# Substitutions in an antibody Fv against an AlpA family phage regulatory protein

The target, an AlpA family phage regulatory protein: MNRNYVINERERRAITGISRSTWHRWEKAGLVPRRIQLGPRRVAWYLADINDWLEERARDTDPLTT

The starting Fv, with VH and VL each numbered sequentially: VH: EVQLQQSGPELVKPGASVKISCKASGYISDDTSFNWVKQSPEKSLEWIGEMFLDEDEATYNQNFKAKATLTVDQSSSTAYMQLKSLTSEDSAVYYCAREEYSVKPEKIPAFDVWGTGTTVTVSS VL: DIQMTQSPASLSASVGATVTITCRTSENVKNIFAWYQQRQGKSPQLLVYAASKLADGVPSRFSGSGSGTQYSLKINSLQSEDVARYYCQHGYETPLTFGGGTQLEIK

Every structure and binding outcome here comes from computation, not measurement.

1. What effect does VH E99→L have on binding? Result: Neutral. Predicted binding is about the same, and the starting Fv remains the baseline. Leucine gives up a salt bridge to target R25, and the one from VH E50 also goes. VH Y101 now packs against and hydrogen-bonds to that arginine, which may compensate.

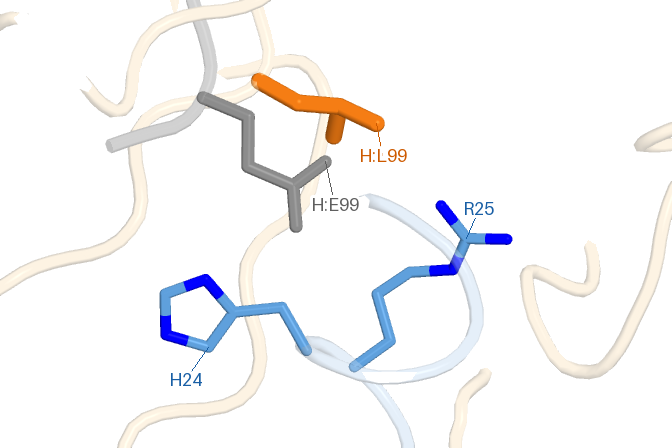
VH E99→L beside target H24 and R25, with the old side chain gray, the new one orange and target residues blue. In every panel, a dashed line is a polar contact in that particular model; the discussion ignores those that don't recur across predictions.

2. What is the consequence of VH V103→E? Result: Predicted binding is enhanced, and this becomes the baseline. Valine has no stable contact, whereas glutamate reaches from CDR-H3 to target Q37, and VH K104 gains a backbone hydrogen bond with target K28. A longer, polar side chain probably suits this polar patch.

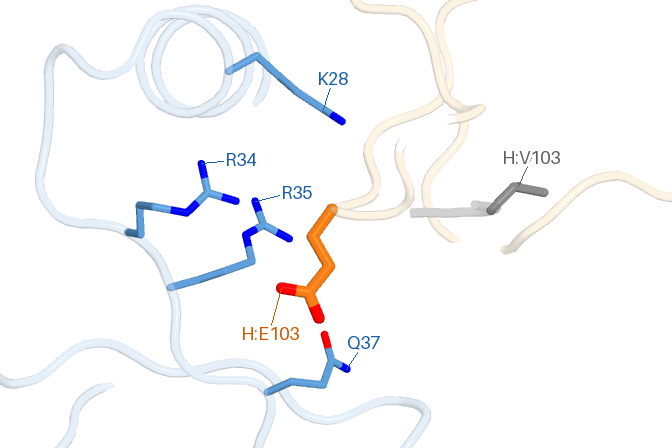
VH V103→E with target K28, R34, R35 and Q37, the old binder overlaid on the new pose.

3. Do VH E99→T, Y101→K and S102→R with VL I32→L affect binding? Result: They seem to: predicted binding weakens sharply, and the baseline stays. The original residues contact target S21, H24, R25, W26, K28 and A29, but the variant cannot be placed reliably. Added positive charge may be unwelcome beside this basic helix.

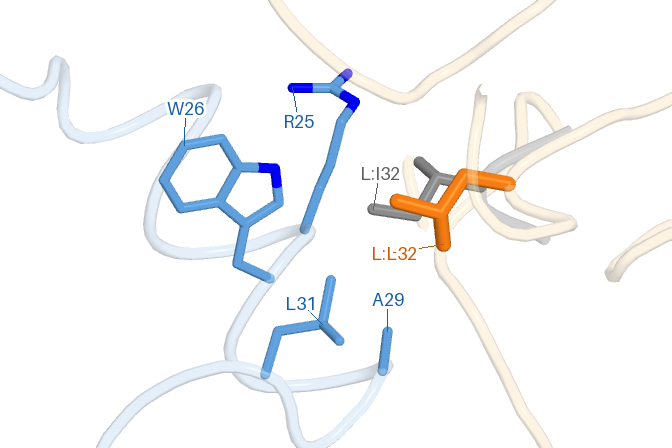
VL I32→L with target R25, W26, A29 and L31.

4. What effect does VH F52→S have? Result: Unfavourable. Predicted binding suffers, so phenylalanine stays. Its ring in CDR-H2 lies against target R20 and S21, while serine only grazes R20, and VH E55 loses its salt bridge to that arginine. New contacts elsewhere apparently cannot replace the ring's broad packing surface.

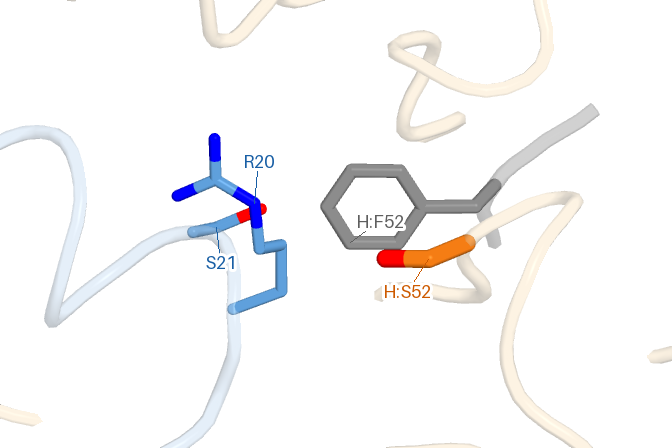
VH F52→S with target R20 and S21.

5. What follows from VH D31→E, F52→D and P109→E with VL T94→N? Result: Predicted binding is greatly reduced, and none is kept. With no dependable model of the complex, the new contacts are unknown. Charged residues replace side chains that pack against target R20, S21 and K28, a plausible cost.

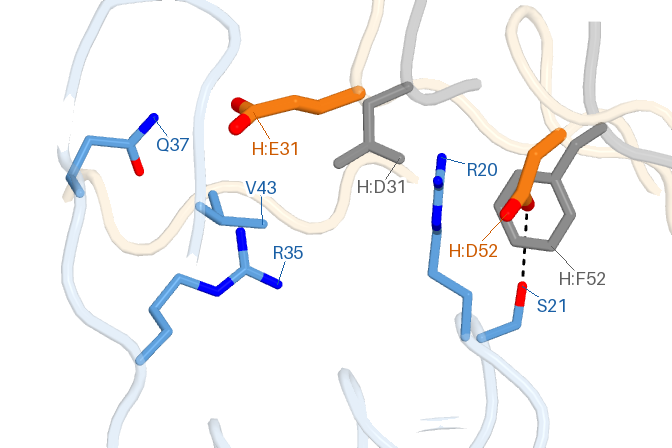
VH F52→D and D31→E with target R20, S21, R35, Q37 and V43.

6. Do VH D31→E, F52→D, E55→D and S102→W affect binding? Result: They seem to: modelled binding is far weaker, and the baseline holds. VH E31 keeps the salt bridge to target R20, but VH D55 bridges only to target R13. VH W102 trades a backbone hydrogen bond with target K28 for packing against R35. VH D52 still contacts target R20 and S21, though round 4 suggests that losing the ring contributes.

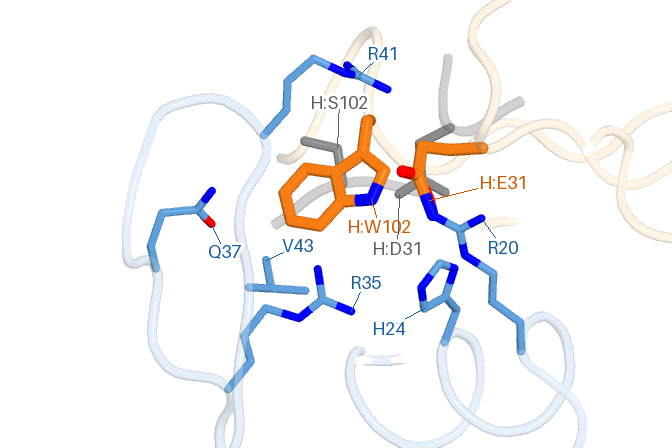
VH S102→W and D31→E with target R20, H24, R35, Q37, R41 and V43.

7. What effect do VH Y101→R and S102→A with VL I32→T have? Result: Strongly unfavourable for predicted binding, so all are dropped. No reliable placement emerges. Arginine may be repelled by the basic helix, and threonine offers less nonpolar surface where isoleucine meets target R25, W26 and A29.

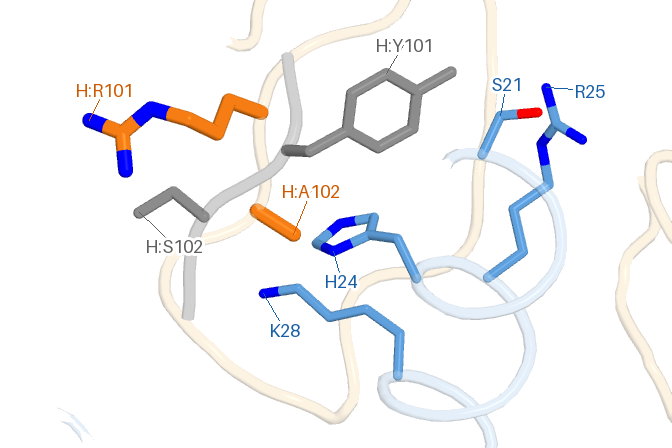
VH Y101→R and S102→A with target S21, H24, R25 and K28, the variant overlaid on the earlier design's pose.

8. What is the consequence of VH I108→V? Result: Predicted binding is essentially unaltered, and isoleucine stays. Neither side chain holds a steady contact in this setting. Gains elsewhere, including a salt bridge from VH D30 to target R41, bring no clear benefit.

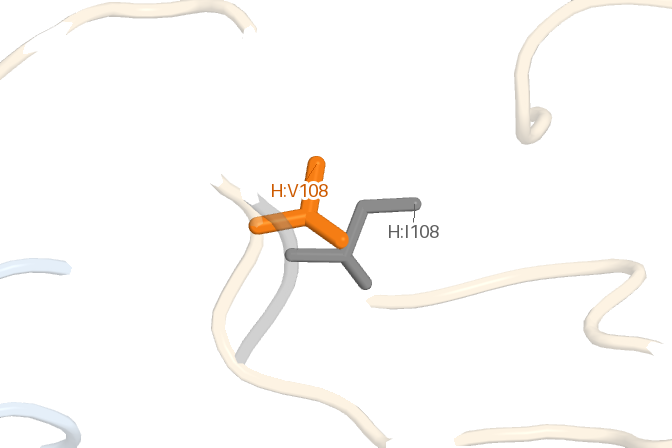
VH I108→V, with no target residue near enough to draw.

9. Do VH D31→S, D54→Y and Y101→F with VL Y92→W affect binding? Result: They seem to: predicted binding weakens, and the baseline stands. VH F101 and VL W92 preserve their predecessors' contacts. Removing the aspartates, however, removes their salt bridges to target R20, which probably outweighs new packing against target R41 and L31.

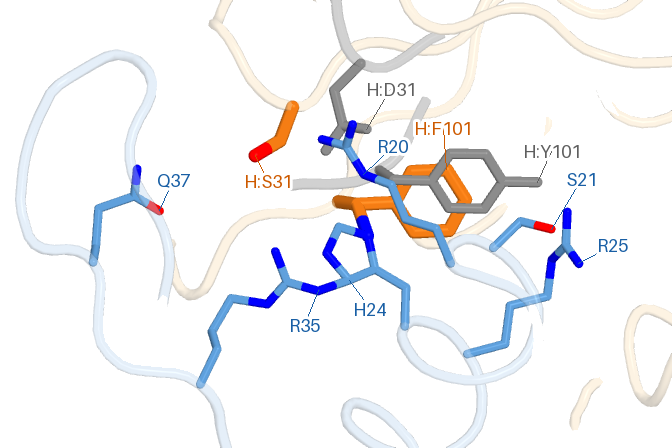
VH Y101→F and D31→S with target R20, S21, H24, R25, R35 and Q37.

10. What effect do VH Y101→H, K107→E and I108→V have? Result: Favourable. Predicted binding improves, and all three join the baseline. Histidine keeps the packing against target S21 and H24 and adds hydrogen bonds to H24. VH E107 loses a backbone hydrogen bond with target K28, though its charge may suit the basic surface. VH V108, neutral alone in round 8, now rests against target R25, K28 and A29, suggesting that the loop settles differently. No single substitution can take the credit.

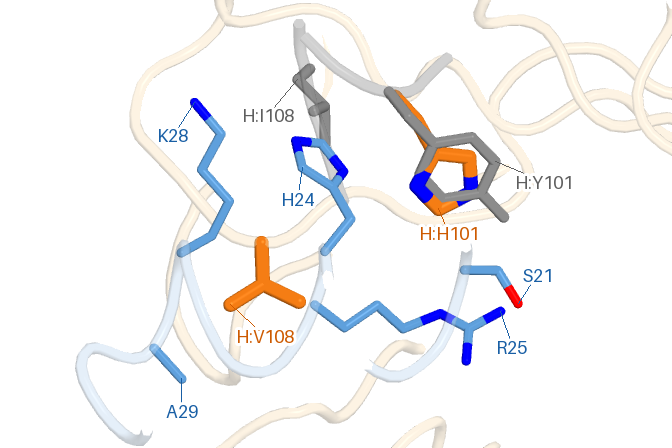
VH Y101→H and I108→V with target S21, H24, R25, K28 and A29.

11. What follows from VH E57→Y? Result: Predicted binding is about the same, so glutamate stays. Tyrosine leans on target R13 where glutamate has no steady contact, but VH E55 loses its salt bridge to that arginine. The two changes may cancel.

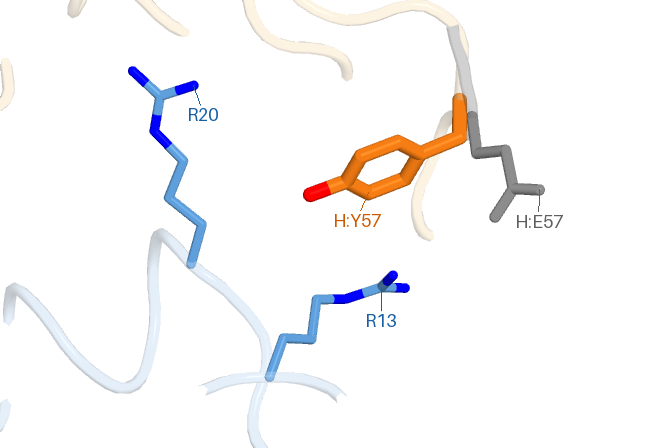
VH E57→Y with target R13 and R20.

12. Do VH F52→R and D56→G with VL I32→F affect binding? Result: They seem to: computed binding falls steeply, and none is retained. VH R52 puts positive charge beside target R20, the binder shifts, and VH D31 and D54 lose their salt bridges there. Repulsion is a likely contributor. VL F32 exchanges target W26 for L31, while VH position 56 stays out of steady contact.

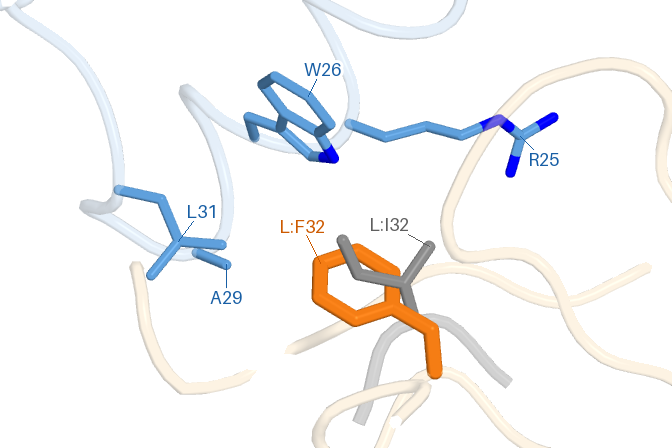
VL I32→F with target R25, W26, A29 and L31.

13. What effect do VH D56→Q, H101→L and E103→Q with VL I32→L have? Result: Unfavourable. Predicted binding suffers greatly, and the baseline holds. VH L101 loses the hydrogen bonds to target H24, and uncharged VH Q103 loses the salt bridge that glutamate now makes to target R35. VL L32 keeps target R25 but releases W26 and A29. Any of these losses could matter, while VH position 56 again has no steady contact.

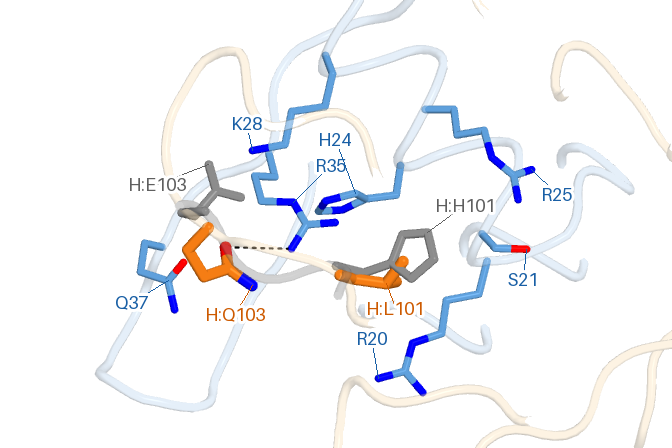
VH H101→L and E103→Q with target R20, S21, H24, R25, K28, R35 and Q37.

14. What is the consequence of VL K30→N? Result: Modelled binding is essentially unaltered, and lysine stays. Both residues pack against target L31, suggesting that this CDR-L1 contact does not need the charge.

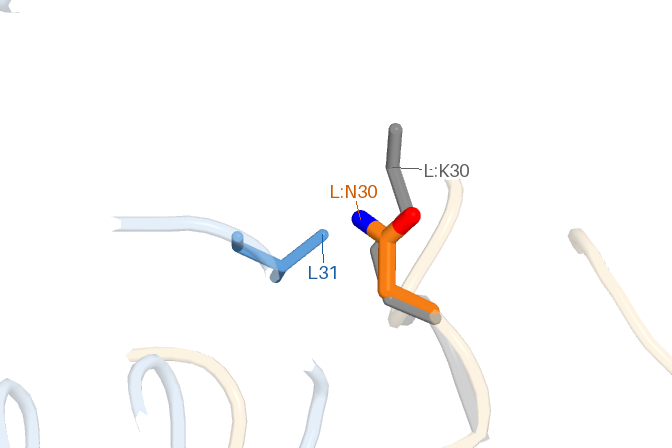
VL K30→N with target L31.

15. Do VH T32→V, E55→D and P105→V with VL G91→L affect binding? Result: They seem to: predicted binding improves, and all four enter the baseline. VH D55 bridges to target R10 as well as R13 and R20, and VL L91 adds packing against target R25 while keeping its backbone hydrogen bond. Neither valine changes its position's contacts. VH E50 and E57 gain salt bridges to target R25 and R13, respectively. Better charge pairing and packing may both help, but VH E55→D also appears in the much weaker round 6 variant.

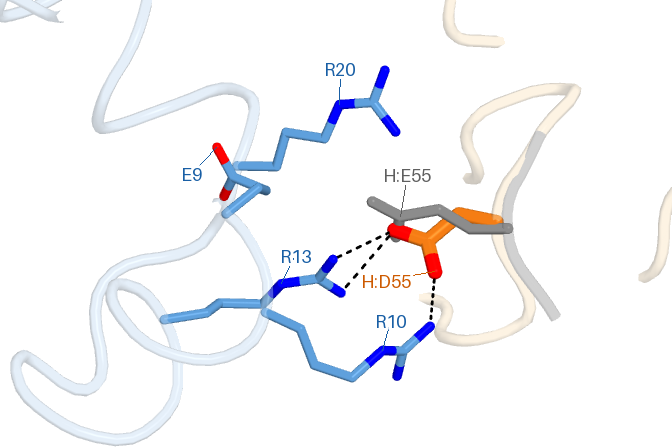
VH E55→D with target E9, R10, R13 and R20.

16. What effect do VH T59→V and E103→Y with VL L96→F have? Result: Strongly unfavourable for predicted binding, so the baseline stays. Tyrosine still touches target R35 but cannot form the salt bridge. VL F96 still meets target R25, yet that arginine loses its salt bridge with VH E50 and backbone hydrogen bond with VL L91, perhaps through crowding. VH position 59 only brushes target S19 either way.

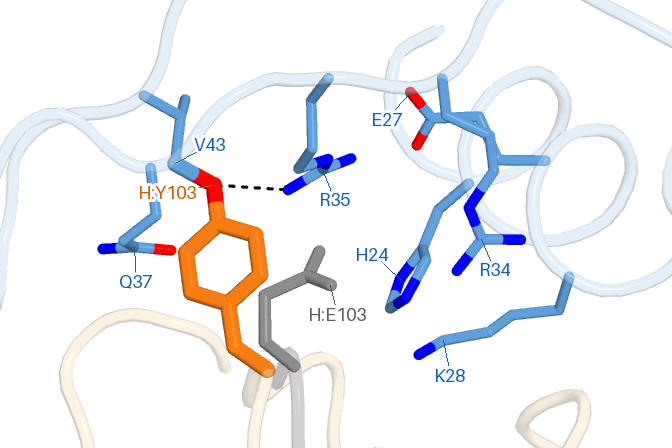
VH E103→Y with target H24, E27, K28, R34, R35, Q37 and V43.

17. What follows from VH D30→N, F52→D and P109→V? Result: Predicted binding is greatly reduced, and none is kept. VH D52 gains a salt bridge to target R20 and a hydrogen bond to S21, VH V109 adds packing against target K28, and VH position 30 remains peripheral. The gains apparently cannot offset losing the ring, the salt bridges to target R10 and the packing of VH V108 against target R25.

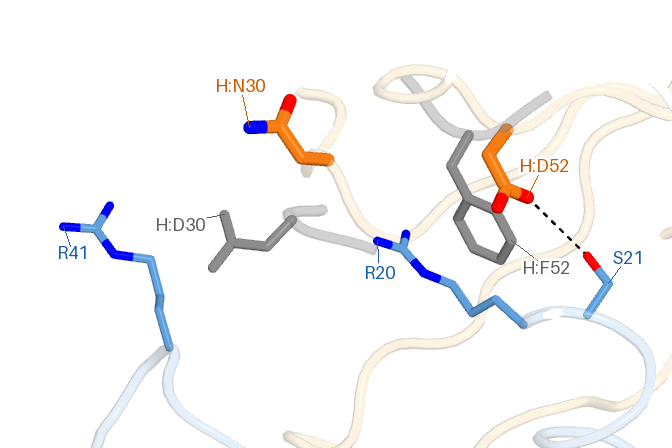
VH F52→D and D30→N with target R20, S21 and R41.

The best design is the round 15 baseline, predicted to bind far better than the start. It carries VH T32→V, E55→D, Y101→H, V103→E, P105→V, K107→E and I108→V, plus VL G91→L.

Its sequence: VH: EVQLQQSGPELVKPGASVKISCKASGYISDDVSFNWVKQSPEKSLEWIGEMFLDDDEATYNQNFKAKATLTVDQSSSTAYMQLKSLTSEDSAVYYCAREEHSEKVEEVPAFDVWGTGTTVTVSS VL: DIQMTQSPASLSASVGATVTITCRTSENVKNIFAWYQQRQGKSPQLLVYAASKLADGVPSRFSGSGSGTQYSLKINSLQSEDVARYYCQHLYETPLTFGGGTQLEIK

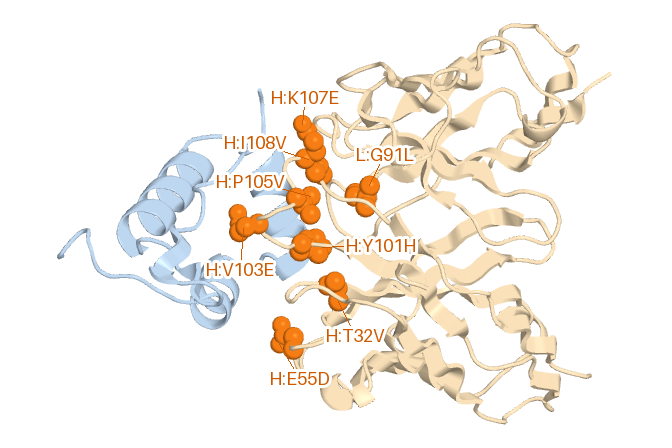
The final complex, with the target pale blue, the binder pale orange and side chains that differ from the start as orange spheres.

The predictions favour acidic side chains facing this target's arginines: VH D31, D54 and D55 at R20, VH D55, D56 and E57 around R10 and R13, VH E50 at R25, and VH E103 at R35. VH E99 also pairs with target R25 but tolerates leucine. They favour an aromatic ring at VH 52, a hydrogen-bonding histidine at VH 101, and nonpolar packing along target R25 to A29 from VH V108 and P109 and VL I32, L91, Y92 and L96.

They disfavour replacing VH F52, even with an acid, adding positive charge near the basic helix, removing the acids facing target R20 or R35, and replacing VL I32. Only the preferences for VH F52 and E103 rest on single substitutions. The others are inferred from modelled contacts and combined changes.